# Editing a minibinder against an XRE family regulator

Our starting design is a 63-residue minibinder of three helices, set against a bacterial transcriptional regulator of the XRE family. Every structure and outcome here is computed, and none has been checked by experiment.

Target: MNAQVQIIERDGQPEYAVVPIETYRRLLALAEDMEDIRAYDRAMAEISRGEDEILPAEVAERFLNGATQPLRIWREYRGLTQQKLADATGVGKSYISQIEAGKKQPTVGVLQALSRALAVDMEDLV

Starting design: MEISEEEFERIVEEAIEEAAERLRSARLVRAYARALREILSRDRDEDTVELLRRLRRRFVALR

Modelled complex:
């Protein structure tokens, strides 16, 4: 790290350092890693305050592999059948089924009702 | 430059499995999933694999 560092001074004070480009890139990457750690700590704090939710690995994998519509993942994770979700929201069971099959896009009003019943943000269902 | 469909899918599966084990926040999982979907809409080549590696480093290194 220090083998090729040159210091440029102004009024007897170090002001700039000249480093090899690969050293500079390593320092930037290290700084980004520190920022990532702080972002993780903020996310965990949001979970503690009820502003975010912790997911089991298997539920997270379902979201990540993209094979299942988010509505179905959240509904099943909350322990609700399509009928129970329909009853809780006033949204038709067949409409919920079509959304989960990817055959229909819900309107904003429907998204709002579903997200309230599932205790998630509307963005979590798209 | 020439990555087989099978090799590409294996790299994607590895990224998903790692993220599922390390990302605990629903918000982080959602953000990762959205970014992954956008990356996977691209050509399945080495440039896309590099985007996947950058995505993994940005989110999973948050541990």
């Amino acid at each position: 790290m220090n083998a090729q560092v040159q210091i440029i001074e102004r009024d007897g004070q170090p002001e700039y350092a000249v480093v090899p480009i690969e050293t500079y890139r390593r320092l930037l990457a290290l700084a980004e890693d520190m920022e990532d750690i702080r972002a993780y700590d903020r996310a965990m704090a949001e979970i503690s305050r009820g502003e975010d939710e912790i997911l089991p690995a298997e539920v997270a994998e379902r979201f990540l592999n993209g094979a299942t519509q988010p509505l179905r993942i959240w509904r099943e994770y909350r322990g609700l059948t399509q009928q129970k979700l329909a009853d809780a929201t006033g949204v038709g069971k067949s409409y919920i089924s079509q959304i989960e099959a990817g055959k229909k896009q819900p309107t904003v009003g429907v998204l709002q009702a579903l997200s309230r019943a599932l205790a998630v943000d509307m963005e979590d269902l798209v | 430059m020439e990555i087989s469909e099978e090799e590409f899918e294996r790299i994607v599966e590895e990224a998903i499995e790692e993220a599922a084990e390390r990302l605990r926040s629903a918000r982080l999982v959602r953000a990762y999933a959205r970014a992954l979907r956008e990356i996977l809409s691209r050509d399945r080549d080495e440039d896309t694999v590099e985007l996947l590696r950058r995505l993994r480093r940005r989110f999973v290194a948050l541990r």

The binder's first two helices meet a largely nonpolar patch around the target's L55, A60 and L64. The loop between them runs along target E51 to E53, and the binder's R27 and R30 pair with nearby acidic side chains. The binder's tail rests on target D36 and Y40.

Each variant carries one edit to the binder and is compared with the parent, the best design so far.

## R27K

We begin early in helix 2, where R27 forms a salt bridge with target E46, hydrogen-bonds to the E51 backbone and rests on D52. Lysine is predicted to be harmless, and the parent stays. K27 still touches E46 and D52 but makes its salt bridges with D121 and D124. With so many acids nearby, either positive side chain apparently finds a partner.

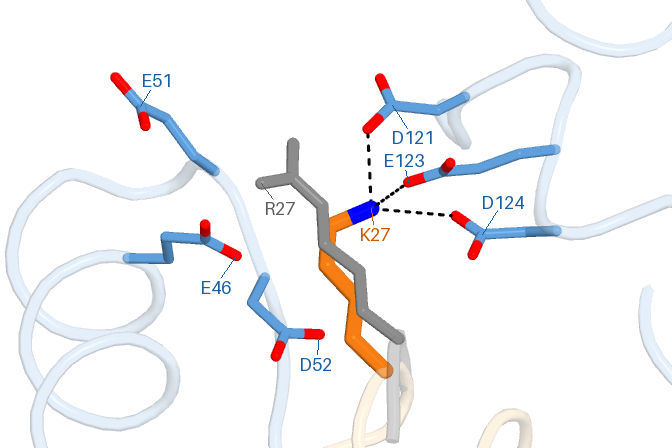
R27K among target E46, D52, D121 and D124, with the old side chain gray, the new one orange and the target's residues blue. In every panel, a dashed line is a polar contact in that particular model; only those that persist from model to model count as bonds in the text.

## V29T

Two residues along, V29 nestles against target L55, A60, F63 and L64. With threonine, the design is far less likely to bind, by the model, and no reliable pose emerges. The shapes are similar, so the likely cost is burying a hydroxyl among nonpolar groups.

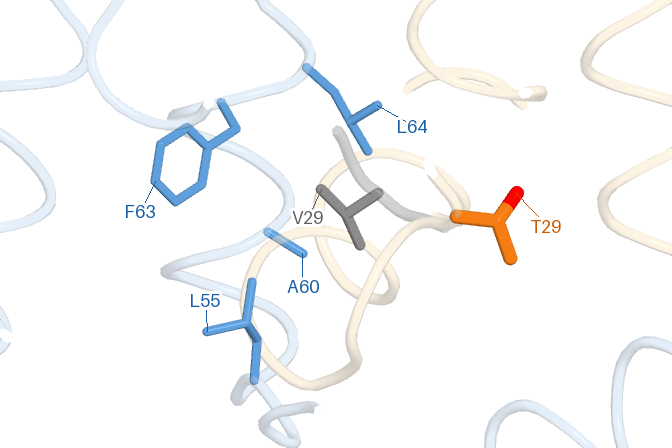
V29T overlaid on the parent's pose, with target L55, A60, F63 and L64.

## R24L

In the loop, R24 only grazes the target, around Y40, M44 and L55. Leucine leaves the prediction essentially unchanged, so we keep arginine. L24 makes a backbone hydrogen bond with target L55, and binder R58 gains a salt bridge with E32, without evident benefit.

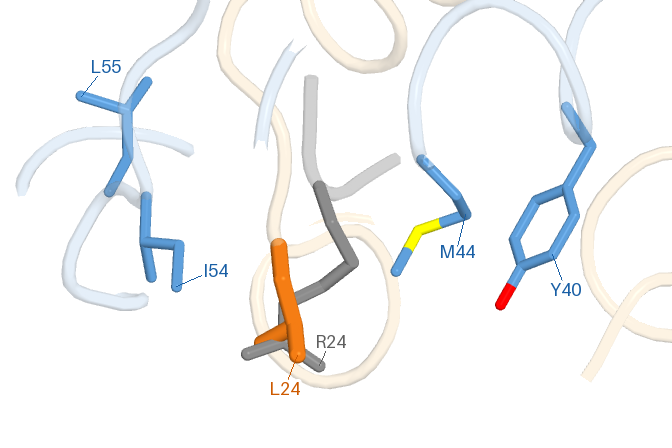
R24L beside target Y40, M44, I54 and L55.

## Y32R

Binder Y32, in helix 2, lies against target L64. The model rates arginine as very harmful and cannot place the variant with confidence. A flexible, charged chain is probably a poor substitute for an aromatic ring covering a leucine.

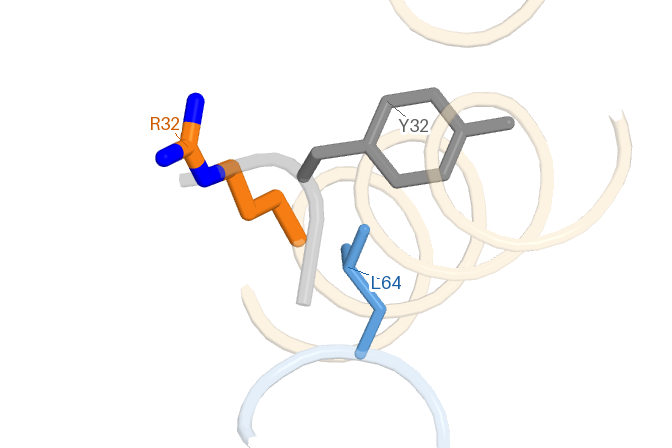
Y32R on the parent's pose, next to target L64.

## S25R

Back in the loop, S25 hydrogen-bonds to target D52. Arginine makes binding much less likely, by the model, and leaves no dependable pose. Although its charge complements aspartate, it may be too long to replace serine's close hydrogen bond.

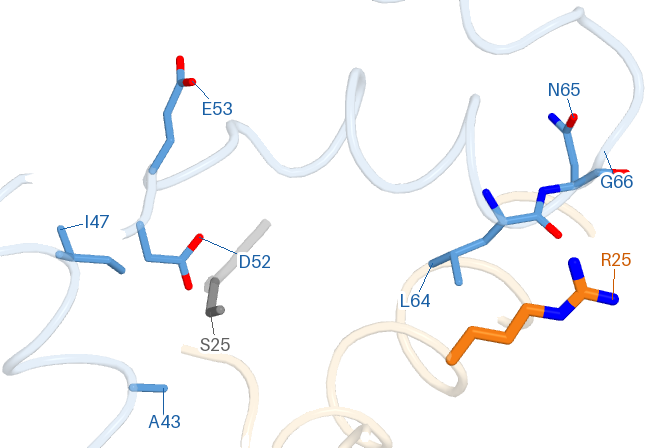
S25R overlaid on the parent's pose, near target I47, D52 and E53.

## R24F

What about phenylalanine in place of the lightly engaged R24? This edit is predicted to be harmless, and the parent stands. The pose shifts, with F24 lying on target M44 and I47 and bonding through its backbone to L55. The added packing brings no clear predicted gain.

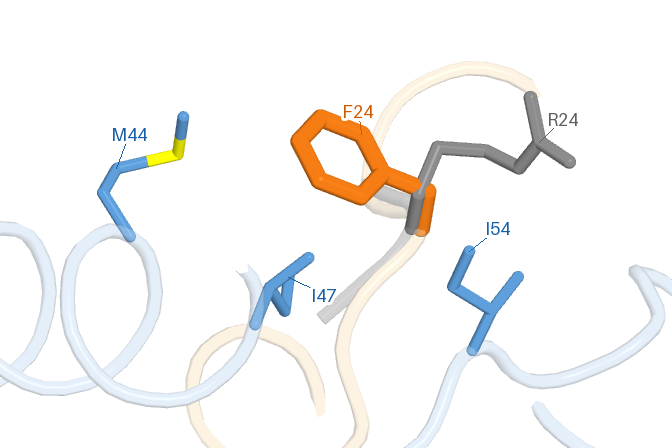
R24F near target M44, I47 and I54, with the parent placed on the new pose.

## I16M

On helix 1, I16 leans on target L64 and N65. The methionine variant is less likely to bind, by the model. M16 touches the same residues, and binder R63 picks up target Y40, so the contacts do not explain the decline. Perhaps the stiffer, branched isoleucine fits better.

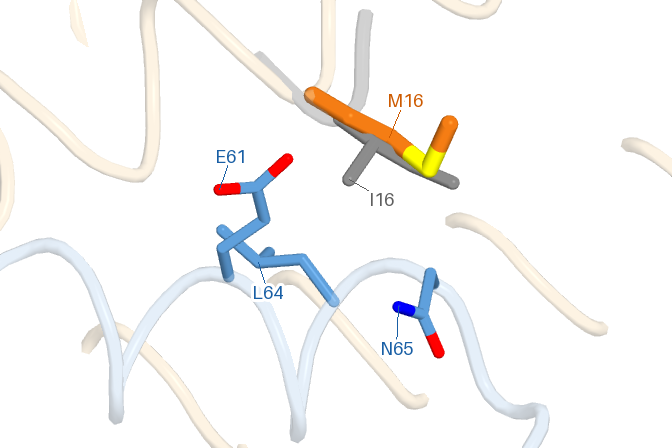
I16M with target E61, L64 and N65.

## L62M

In the tail, L62 rests on target D36 and Y40. Methionine is predicted to be neutral and is not kept. M62 has no lasting contact, while binder R63 settles on Y40. The leucine's packing seems dispensable, or at least replaceable.

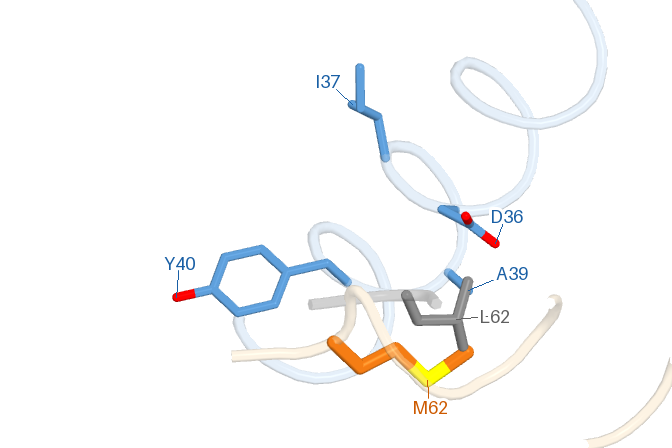
L62M near target D36, I37, A39 and Y40.

## A20L

A20, on helix 1, sits against target A57 and E61. Here leucine is predicted to be very harmful, and the model finds no convincing pose. The surfaces probably approach too closely to admit the larger side chain.

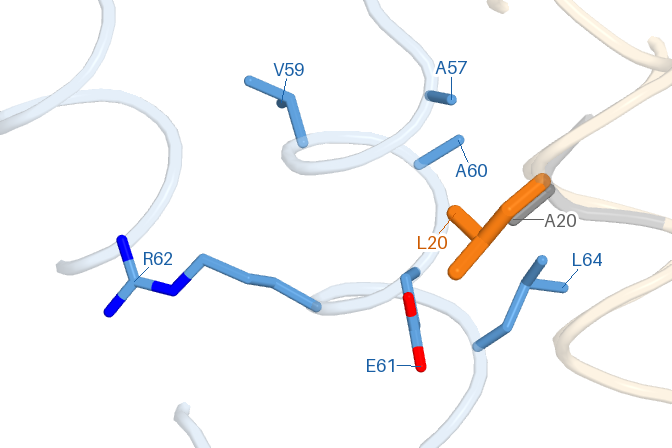
A20L on the parent's pose, among target A57, A60, E61 and L64.

## A33L

Helix 2 has its own alanine, A33, touching target L64. Changing it to leucine makes the design far less likely to bind, by the model. No trustworthy pose remains, and crowding is again the likely cause: a nonpolar side chain still needs room.

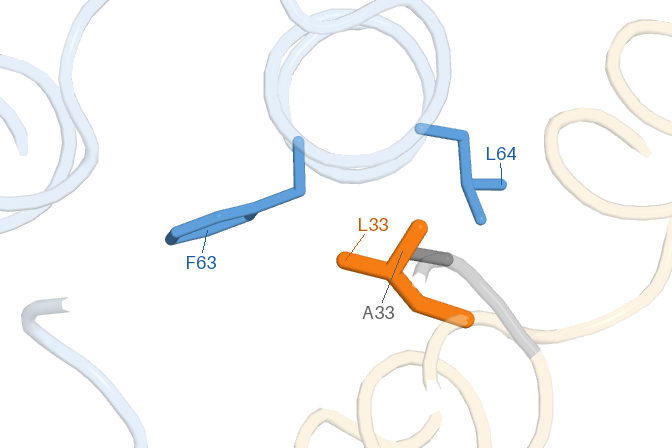
A33L beside target F63 and L64.

## S25K

Now lysine replaces S25, the hydrogen-bond partner of target D52. The predicted harm is large, and the placement becomes uncertain. As with arginine, a favorable charge does not seem to make up for losing the compact serine.

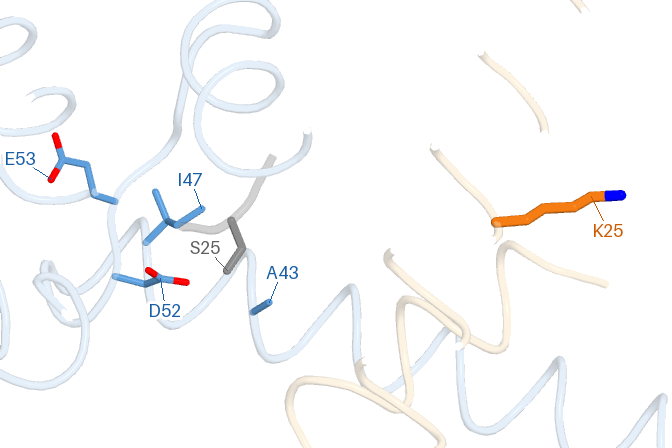
S25K overlaid on the parent's pose, with target A43, I47, D52 and E53.

## R57M

On helix 3, R57 just brushes target D36. Methionine comes out as harmless in the model, and the parent is retained. The pose shifts and M57 holds no steady contact, which suggests this position contributes little.

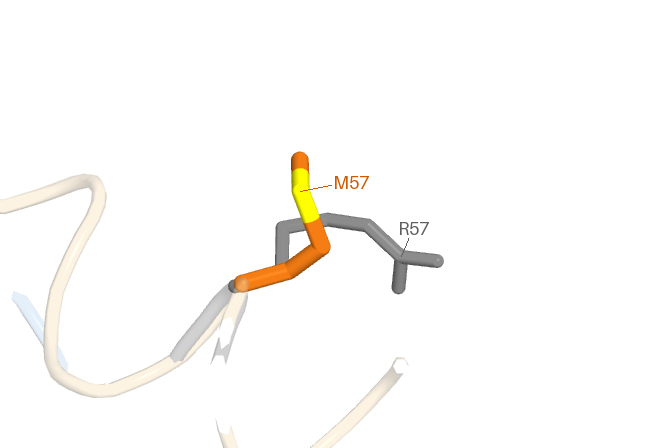
R57M with the parent placed on the new pose and no target residue close enough to draw.

## L62R

We return to L62, on target D36 and Y40, this time with arginine. The variant is far more likely to bind, by the model, and becomes the parent.

Yet R62 makes no persistent contact. The pose shifts: binder R24 now hydrogen-bonds to the target's L55 backbone and touches P56, while R27 reaches A43. The benefit looks indirect, perhaps from better seating or added positive charge facing an acidic target. Giving up leucine's contacts cannot be the whole reason, since methionine did that too.

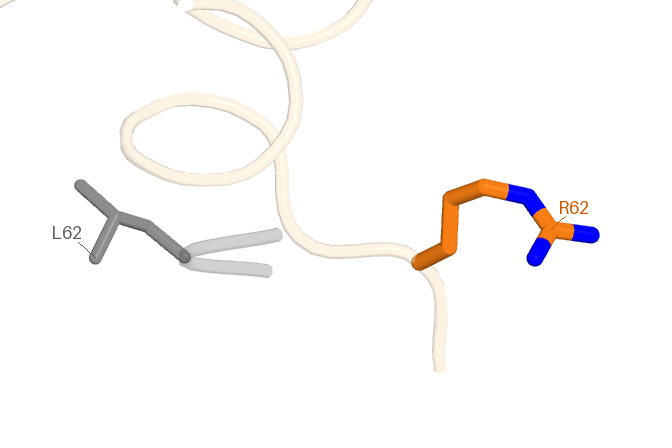
L62R with the earlier design placed on the new pose and no target residue within drawing range.

## R24Y

In this parent, R24 is hydrogen-bonded to the target's L55 backbone and rests on P56. Tyrosine is predicted to be strongly harmful. Y24 keeps the backbone pairing and gains packing and a hydrogen bond with Y40, but the pose moves. Binder R27 loses target A43 and I47, and L28 loses M44.

Leucine and phenylalanine were tolerated in the earlier parent, so arginine may matter more once it is engaged, though tyrosine's hydroxyl could also be responsible.

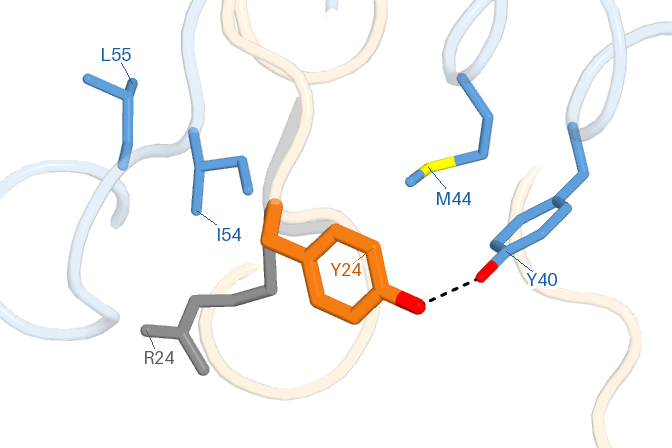
R24Y near target Y40, M44 and L55, with the parent placed on the new pose.

## S25E

Next, glutamate takes the place of S25 beside target D52. By the model, binding is much less likely, with no reliable pose. Repulsion may contribute, but both charges fare badly here, which points to serine's size and hydrogen bond.

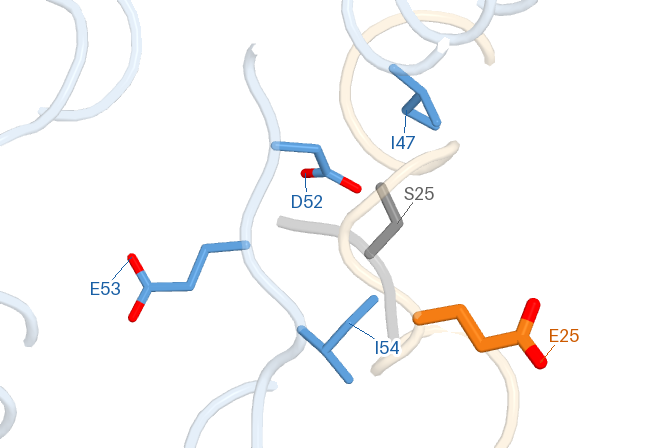
S25E on the parent's pose, near target I47, D52, E53 and I54.

## L51R

L51, on helix 3, has only a glancing contact with target E32. Arginine is predicted to be helpful, and this variant becomes the parent, carrying L62R with it. R51 lies along E32 and forms salt bridges with E32 and D36. Binder R54 also engages target A29 and E32, and R34 pairs with E123. A long positive side chain plausibly suits this acidic surface better than leucine does.

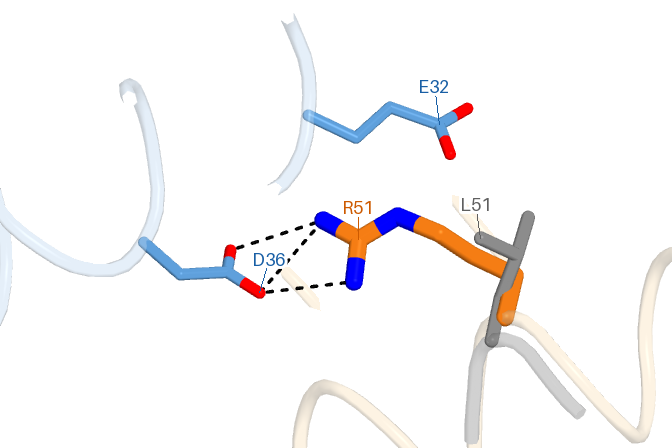
L51R facing target E32 and D36.

## V29T in the new parent

With both arginines in place, we revisit threonine at V29, which still sits against target L55, A60, F63 and L64. The edit is again predicted to be very harmful, with no credible pose. The added charges apparently cannot offset a polar group in this patch.

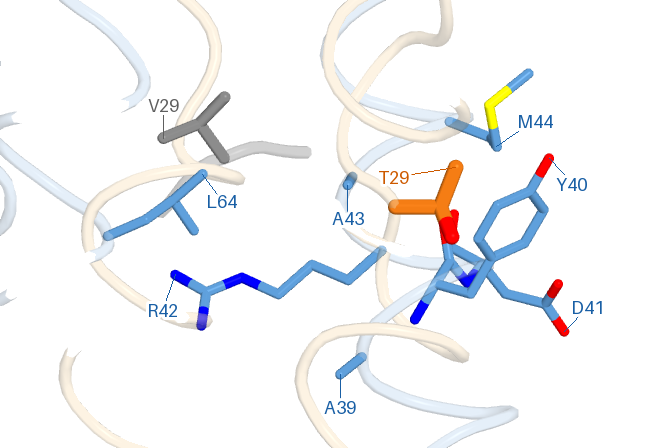
V29T overlaid on the parent's pose, with target residues including Y40, A43, M44 and L64.

## What this target wants

The best design carries L51R and L62R. It has a confidently predicted interface and is far more likely to bind than the start, by the model.

Final design: MEISEEEFERIVEEAIEEAAERLRSARLVRAYARALREILSRDRDEDTVERLRRLRRRFVARR

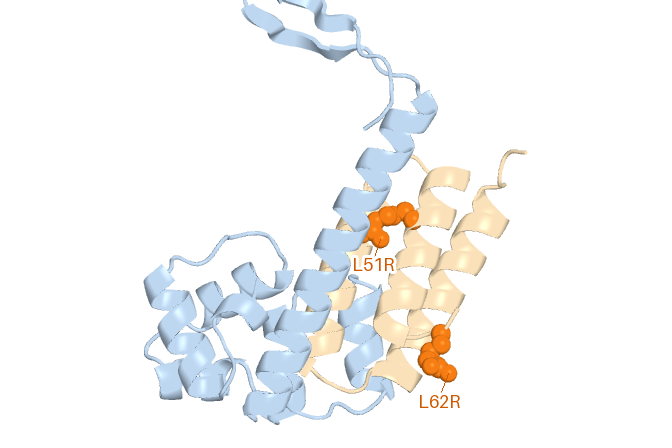
The final complex, with the target pale blue, the binder pale orange and the edited side chains as orange spheres.

The predictions favor a snug nonpolar fit around target L55, A60, F63 and L64. On the binder, that means branched I16 and V29, aromatic Y32, and small alanines at 20 and 33. In the loop, they favor compact S25 against target D52 and, in the final pose, R24 along the L55 backbone.

Around that core, they favor positive charge. Binder R27 and R30 face the acids around target E46 and D124, with lysine tolerated at 27 in the starting design. R51 pairs with target E32 and D36, while R62 appears to help indirectly.

The edits to avoid are those that put polarity at 29 or charge at 32, bulk at 20 or 33, a long charged chain at 25, methionine at 16 or tyrosine at 24. And a new contact is worth judging by the whole interface, since it can come at its neighbors' expense.